Scientist: The target is an anti-sigma factor antagonist from Actinomycetes: MTEPDLTVDQQIHEAGPVLLKVTGELDHHTAPRLTQALEDIHLSPGTALVVDLCDLTYCDSTGITVLVTAYQRAEAAGSSFSLAGLGRDLTRMFQTVGLDQVFALHPTTDAAVAAVRH

The starting nanobody, numbered sequentially along its chain, is: QLQLVESGGGLVQAGGSLRLSCTASGRTNHMGWFRQGPGKEREFVALIRWRRGTTYYADSVKGRFTISRDNAKNTLYLQMNSLKSEDTAVYYCAAARLVILGRLPIDYWGKGTRVTVSS

Predicted starting complex, target first:
């Protein structure tokens, strides 16, 4: 067992936004790792957070709750929050359950960053 | 390109048992079984999250069918016990890269193996 079930990698995009890449399975067992990573990010007016889901392979309602809580925290801080790395299937799944009404959804991190600058 | 090859189908009397196998050409995140009975739409039977081992079953097969895997052989199994005539179907091995909120768009299908349960 050499790989964790969830990894979270943080980078700063050259244009300024924080990119947080989530890889693997997001469920009640792994949610604390993502919650901690999100809480470690300083949010203030003028900051932007982009969560990249391109390598997400599983997500249950606990995982969704972590993302919604992060969105609400960003809203309260005057920061932007968006999701990136959504291919056709993940986008459709989010639309079906109405999560596109909560989150800004983008196919790539570059698209998400471009939308923040507008 | 992931390939899925099923085996183990056949004719069995009601109340009997049968074990299906599906060998995958590579690793996948989630695997499961679907079936299509005569004149019916393909329906979910069972799923296993490969890494964690968590299993899910359609209500119609709970307690009678058991899904399992052998990591070393990249092989998925379906043990079918207490078979009924309504279990007659072509059984398809399936693989998905993503499961979200119980939704599983299947990325790869096997060709299927026929199971016939006689009265």
């Amino acid at each position: 067992m050499t790989e964790p079930d969830l990894t979270v990698d943080q980078q700063i995009h050259e244009a300024g936004p924080v990119l947080l890449k989530v890889t693997g399975e997001l469920d009640h067992h792994t949610a604390p790792r993502l919650t901690q990573a999100l809480e470690d990010i300083h949010l203030s007016p003028g900051t932007a957070l982009v969560v990249d889901l391109c390598d997400l392979t599983y997500c249950d309602s606990t995982g969704i709750t972590v993302l919604v809580t992060a969105y609400q925290r960003a809203e309260a801080a005057g920061s932007s929050f968006s999701l990136a790395g959504l291919g056709r299937d993940l986008t459709r799944m989010f639309q079906t359950v109405g999560l596109d009404q909560v989150f800004a959804l983008h196919p790539t991190t570059d698209a998400a960053v471009a939308a923040v600058r507008h | 390109q992931l390939q899925l090859v099923e085996s183990g189908g056949g004719l069995v009397q009601a109340g009997g048992s049968l074990r299906l196998s599906c060998t995958a050409s590579g690793r996948t995140n989630h695997m499961g079984w679907f079936r299509q009975g005569p004149g019916k739409e393909r329906e979910f039977v069972a799923l296993i999250r490969w890494r964690r081992g968590t299993t899910y079953y359609a209500d119609s097969v709970k307690g009678r069918f058991t899904i399992s895997r052998d990591n070393a052989k990249n092989t998925l199994y379906l043990q079918m016990n207490s078979l009924k005539s309504e279990d007659t179907a072509v059984y398809y091995c399936a693989a998905a890269r993503l499961v979200i909120l119980g939704r599983l768009p299947i990325d790869y299908w096997g060709k299927g193996t026929r199971v016939t349960v006689s009265s």

Colleague: All structures and outcomes here are computed predictions, plausible but unconfirmed by measurement.

Scientist: What does Asn29→Asp do in the binder's first binding loop, CDR1?

Colleague: Predicted affinity falls. Either side chain rests against target Thr57, but binder Arg51 loses its bonds to target Glu3 and Asp5. An added negative charge may be unwelcome near this acidic surface.

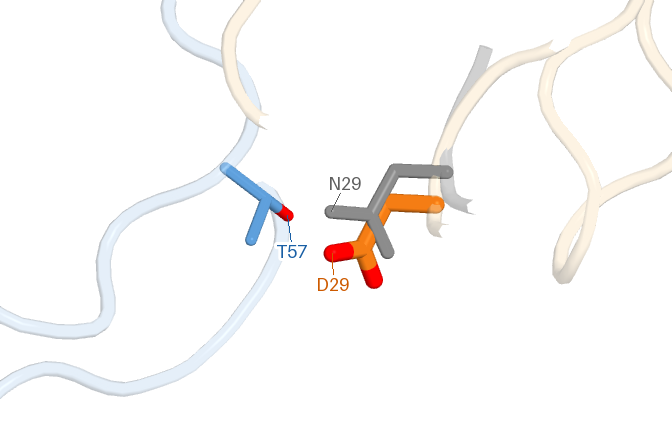
Asn29→Asp beside target Thr57, with the old side chain gray, the new one orange and the target blue. These views use one predicted model apiece and draw its polar contacts as dashes; only those that persist from model to model count as bonds in the text.

Scientist: And Ile100→Glu, in CDR3?

Colleague: The modelled interface deteriorates sharply. Isoleucine nestles against target Cys59, Leu90 and Met93, while the variant cannot be placed reliably. Burying a charge in that hydrophobic patch is probably too costly.

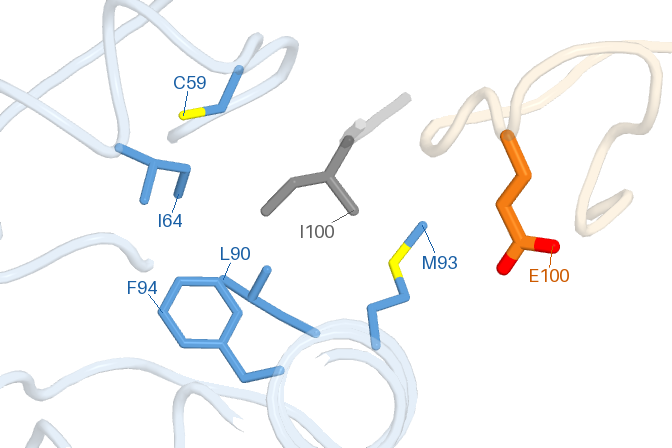
Ile100→Glu overlaid on the template's pose, near target Cys59, Leu90 and Met93.

Scientist: What about Arg52→Tyr + Ile100→Asn, spanning CDR2 and CDR3?

Colleague: Predicted affinity falls steeply, and no dependable binding geometry emerges. The edits remove an arginine that forms salt bridges with target Asp5 and Asp27, and make a hydrophobic contact residue polar. Either could be responsible.

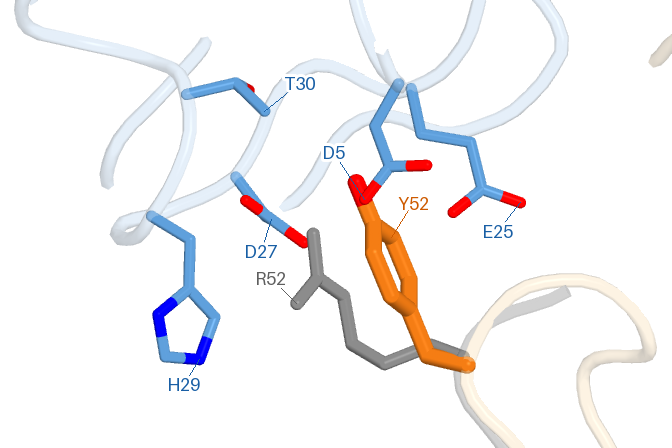
Arg52→Tyr overlaid on the template's pose, near target Asp5, Asp27 and His29.

Scientist: How does Tyr56→Met + Leu101→Val fare?

Colleague: The modelled interface deteriorates. At the edge of CDR2, methionine loses tyrosine's hydrogen bond to target Tyr58. In CDR3, valine keeps the backbone bond to target Cys59 and contact with Ile64, but no longer reaches Asp60, Ser61 or Val97. Both losses may matter.

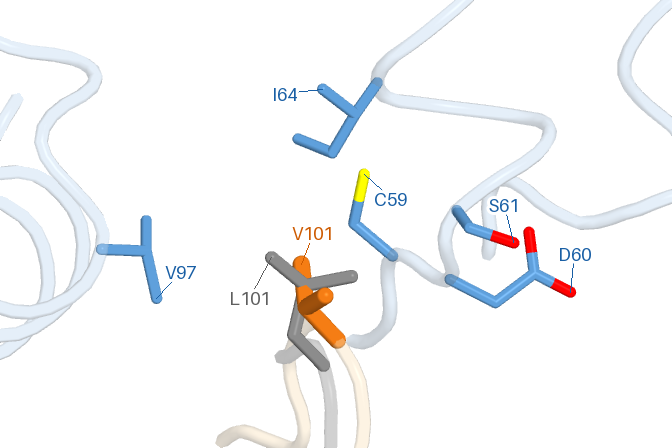
Leu101→Val with target Cys59, Asp60, Ser61, Ile64 and Val97.

Scientist: What happens with Arg51→Leu + Arg52→Leu in CDR2?

Colleague: Predicted affinity falls. The salt bridges to target Asp5 and Asp27 disappear, along with a hydrogen bond to the Glu3 backbone. The leucines still touch this acidic region but cannot complement its charge.

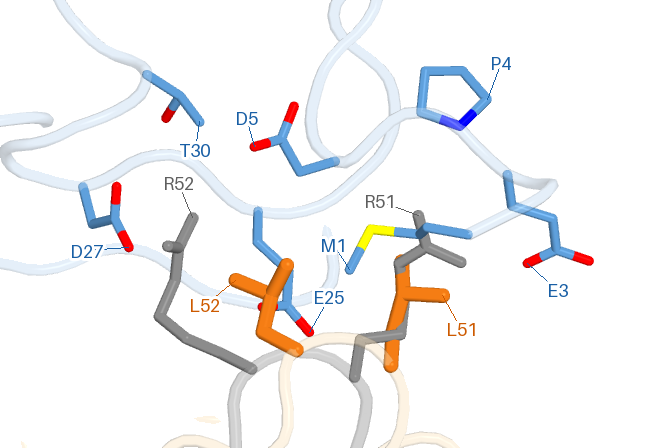
Arg51→Leu + Arg52→Leu near target Glu3, Pro4, Asp5 and Asp27.

Scientist: And Tyr56→Phe + Leu104→Ile?

Colleague: Predicted affinity rises, so this replaces the starting design as the template for further edits. The contacts don't explain why: phenylalanine lacks the hydroxyl that bonded to target Tyr58 and only grazes it, while neither side chain at CDR3 position 104 consistently meets the target.

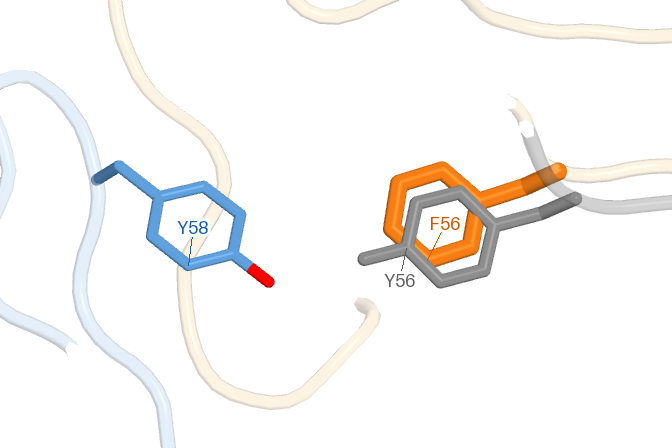
Tyr56→Phe beside target Tyr58.

Scientist: What does Arg49→Phe + Arg52→Lys do in CDR2?

Colleague: The modelled interface deteriorates badly. Phenylalanine still lies against target Tyr58 but forfeits the salt bridges to Glu25 and Asp27. Lysine pairs with target Asp5 and Glu25, so Asp27 loses both its arginine partners. Binder Arg51 also loses its hydrogen bonds to the target backbone.

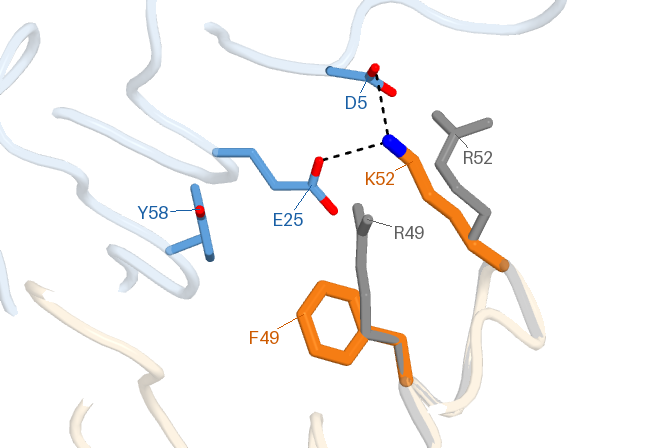
Arg49→Phe + Arg52→Lys near target Asp5, Glu25 and Tyr58, with the template overlaid on the new pose.

Scientist: How about Phe56→Tyr + Pro105→Leu?

Colleague: The modelled interface improves, and both edits enter the template. The restored tyrosine regains its hydrogen bond to target Tyr58. In CDR3, leucine keeps proline's contact with target Asp89, though not Met93, and binder Asp107 no longer sits near the like-charged Asp89. The bond or reduced repulsion could help, but this trial cannot separate the edits.

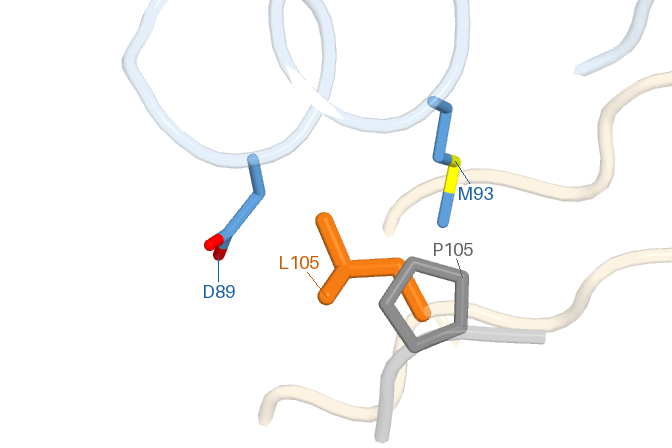
Pro105→Leu with target Asp89 and Met93.

Scientist: What comes of Leu98→Val + Leu105→Ser, both in CDR3?

Colleague: Predicted affinity holds about level, so the template stays. Valine keeps target Thr57 and trades Leu56 and Leu90 for Met93. Serine hydrogen-bonds to target Asp89, which also gains a salt bridge from binder Arg97. Those gains may offset lost packing, including binder Ile100 against target Phe94.

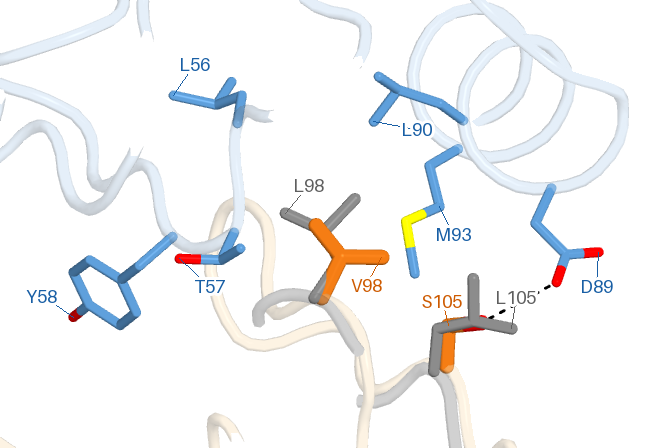
Leu98→Val + Leu105→Ser near target Leu56, Thr57, Asp89, Leu90 and Met93.

Scientist: And Arg49→Trp alone?

Colleague: There is a large fall in predicted affinity. Tryptophan contacts target Tyr58 but cannot form salt bridges with Glu25 and Asp27, and binder Tyr56 loses its hydrogen bond. Aromatic packing apparently cannot replace arginine's charge pairing here.

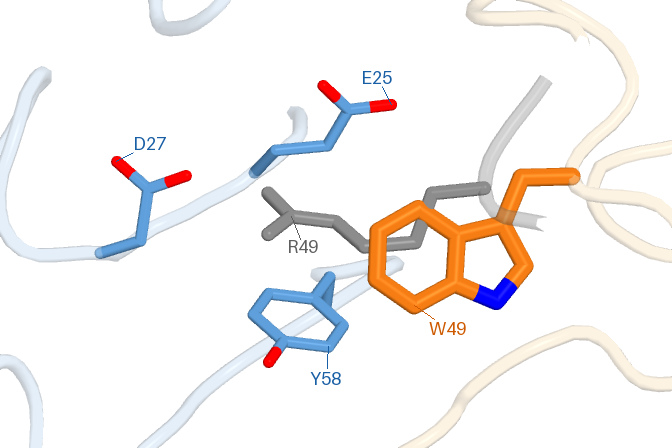
Arg49→Trp with target Glu25, Asp27 and Tyr58.

Scientist: What about Arg49→His + Arg97→Leu?

Colleague: The modelled interface deteriorates severely, leaving the binder's placement uncertain. Arg97, early in CDR3, only brushes the target in the template. I therefore suspect the short, mostly neutral histidine, a poor partner for target Glu25 and Asp27, although neither edit is isolated.

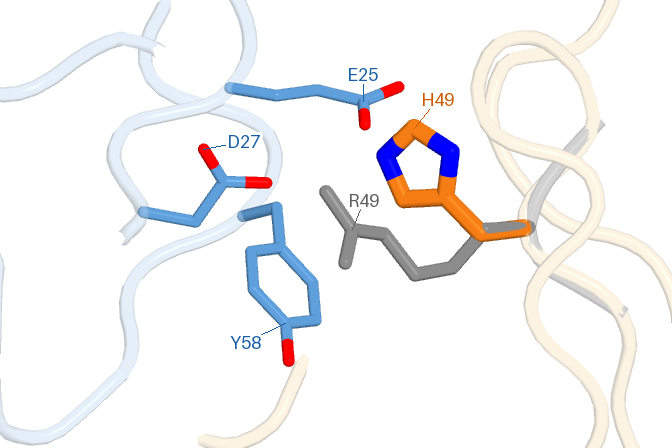
Arg49→His overlaid on the template's pose, near target Glu25, Asp27 and Tyr58.

Scientist: How does Arg49→Phe + Arg51→Lys compare with the template?

Colleague: Predicted affinity falls far below it. Phenylalanine again gives up the salt bridges to target Glu25 and Asp27. Lysine, though positive, merely rests against target Glu3, whereas the template's Arg51 pairs with target Glu3 and Asp5 and bonds to the nearby backbone.

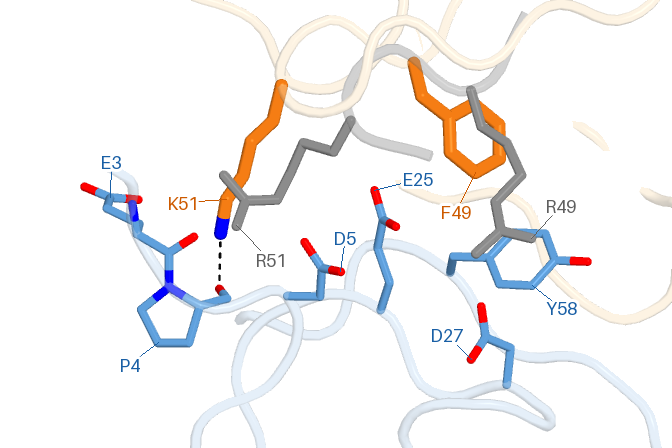
Arg49→Phe + Arg51→Lys near target Glu3, Asp5, Glu25, Asp27 and Tyr58.

Scientist: Back in CDR1, what does Asn29→Ile do?

Colleague: Predicted affinity is essentially unchanged, and the edit is not kept. Isoleucine touches target Thr57 as asparagine does, with contacts gained and lost elsewhere. That tolerance fits the idea that aspartate's drawback is its charge.

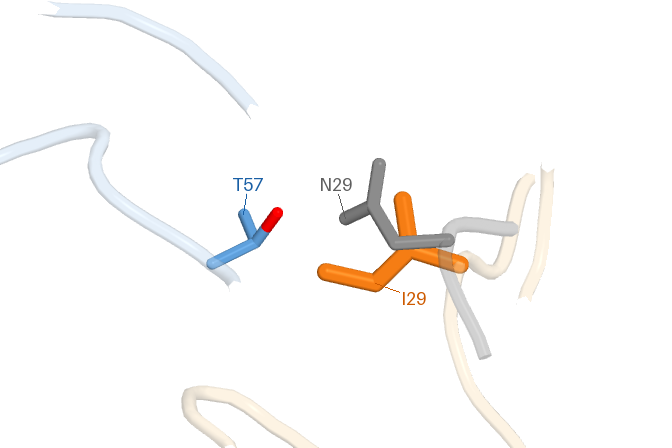
Asn29→Ile beside target Thr57.

Scientist: And Asn29→His + Arg52→Tyr?

Colleague: The modelled interface deteriorates greatly. Histidine preserves the contact with target Thr57. Tyrosine hydrogen-bonds to target Asp5, but the salt bridges to Asp5 and Asp27 vanish, as does packing against target His29. Losing the arginine seems the likelier cause, though histidine may contribute.

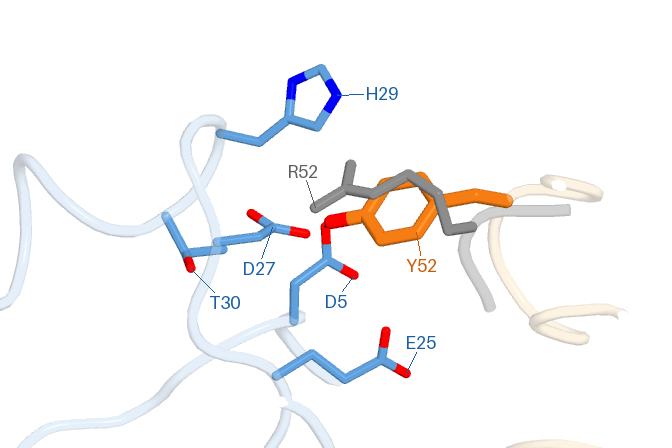
Arg52→Tyr with target Asp5, Glu25, Asp27 and His29.

Scientist: What happens with Arg49→Lys + Arg97→Lys?

Colleague: Predicted affinity falls, though less than in the trials that remove the charge at position 49. Binder Lys49 still pairs with target Glu25 and Asp27, but binder Arg52 loses its bridge to Asp27. Binder Lys97 meets target Leu90, while binder Leu98 and Ile100 lose touch with it. Conserving charge apparently does not guarantee the same fit.

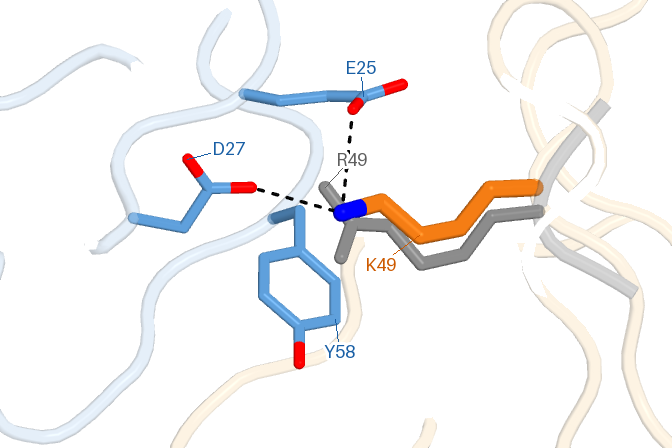
Arg49→Lys with target Glu25, Asp27 and Tyr58.

Scientist: And Leu98→Ser, in CDR3?

Colleague: Predicted affinity rises, and this becomes the template. Serine retains only the contact with target Thr57. Binder Ile100 now reaches target Leu56 and Tyr58 while leaving Phe94, and binder Leu101 trades target Ser61 for Met93. A small polar side chain may let the loop settle differently. Valine shows no such benefit, but it is bulkier and comes paired with another edit.

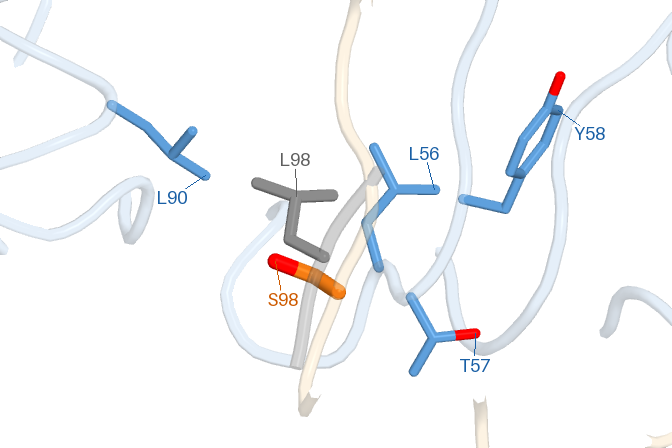
Leu98→Ser with target Leu56, Thr57, Tyr58 and Leu90.

Scientist: Which design is best overall?

Colleague: The one carrying Leu98→Ser + Leu104→Ile + Pro105→Leu. Its interface is modelled with confidence, and its predicted affinity is far above the starting design's: QLQLVESGGGLVQAGGSLRLSCTASGRTNHMGWFRQGPGKEREFVALIRWRRGTTYYADSVKGRFTISRDNAKNTLYLQMNSLKSEDTAVYYCAAARSVILGRILIDYWGKGTRVTVSS

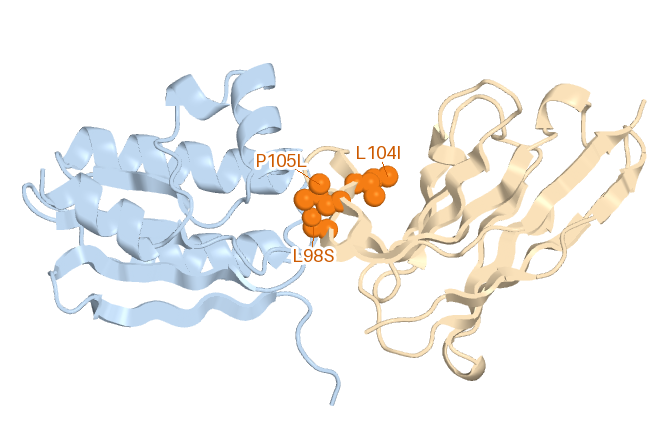
The final complex, with the target pale blue, the binder pale orange and the side chains changed from the start as orange spheres.

Scientist: What does this target want from a binder?

Colleague: The predictions favor arginines at binder positions 49, 51 and 52, facing target Glu3, Asp5, Glu25 and Asp27. Every trial replacing any of them lowers predicted affinity, even with lysine, although only position 49 is edited alone.

They also favor a hydrophobic CDR3 stretch. Binder Val99 and Leu101 form backbone hydrogen bonds along target Thr57 to Cys59, while the binder's Ile100 and Leu101 side chains cover target Leu56, Ile64, Leu90 and Met93. Beside them, a small serine suits binder position 98. Binder Tyr56, bonded to target Tyr58, belongs to the favored combination with binder Ile104 and Leu105, though their separate contributions are unresolved.

The predictions argue against aromatic or other neutral replacements for the CDR2 arginines, a negative charge at binder position 29, and an acidic or probably any strongly polar side chain at binder position 100.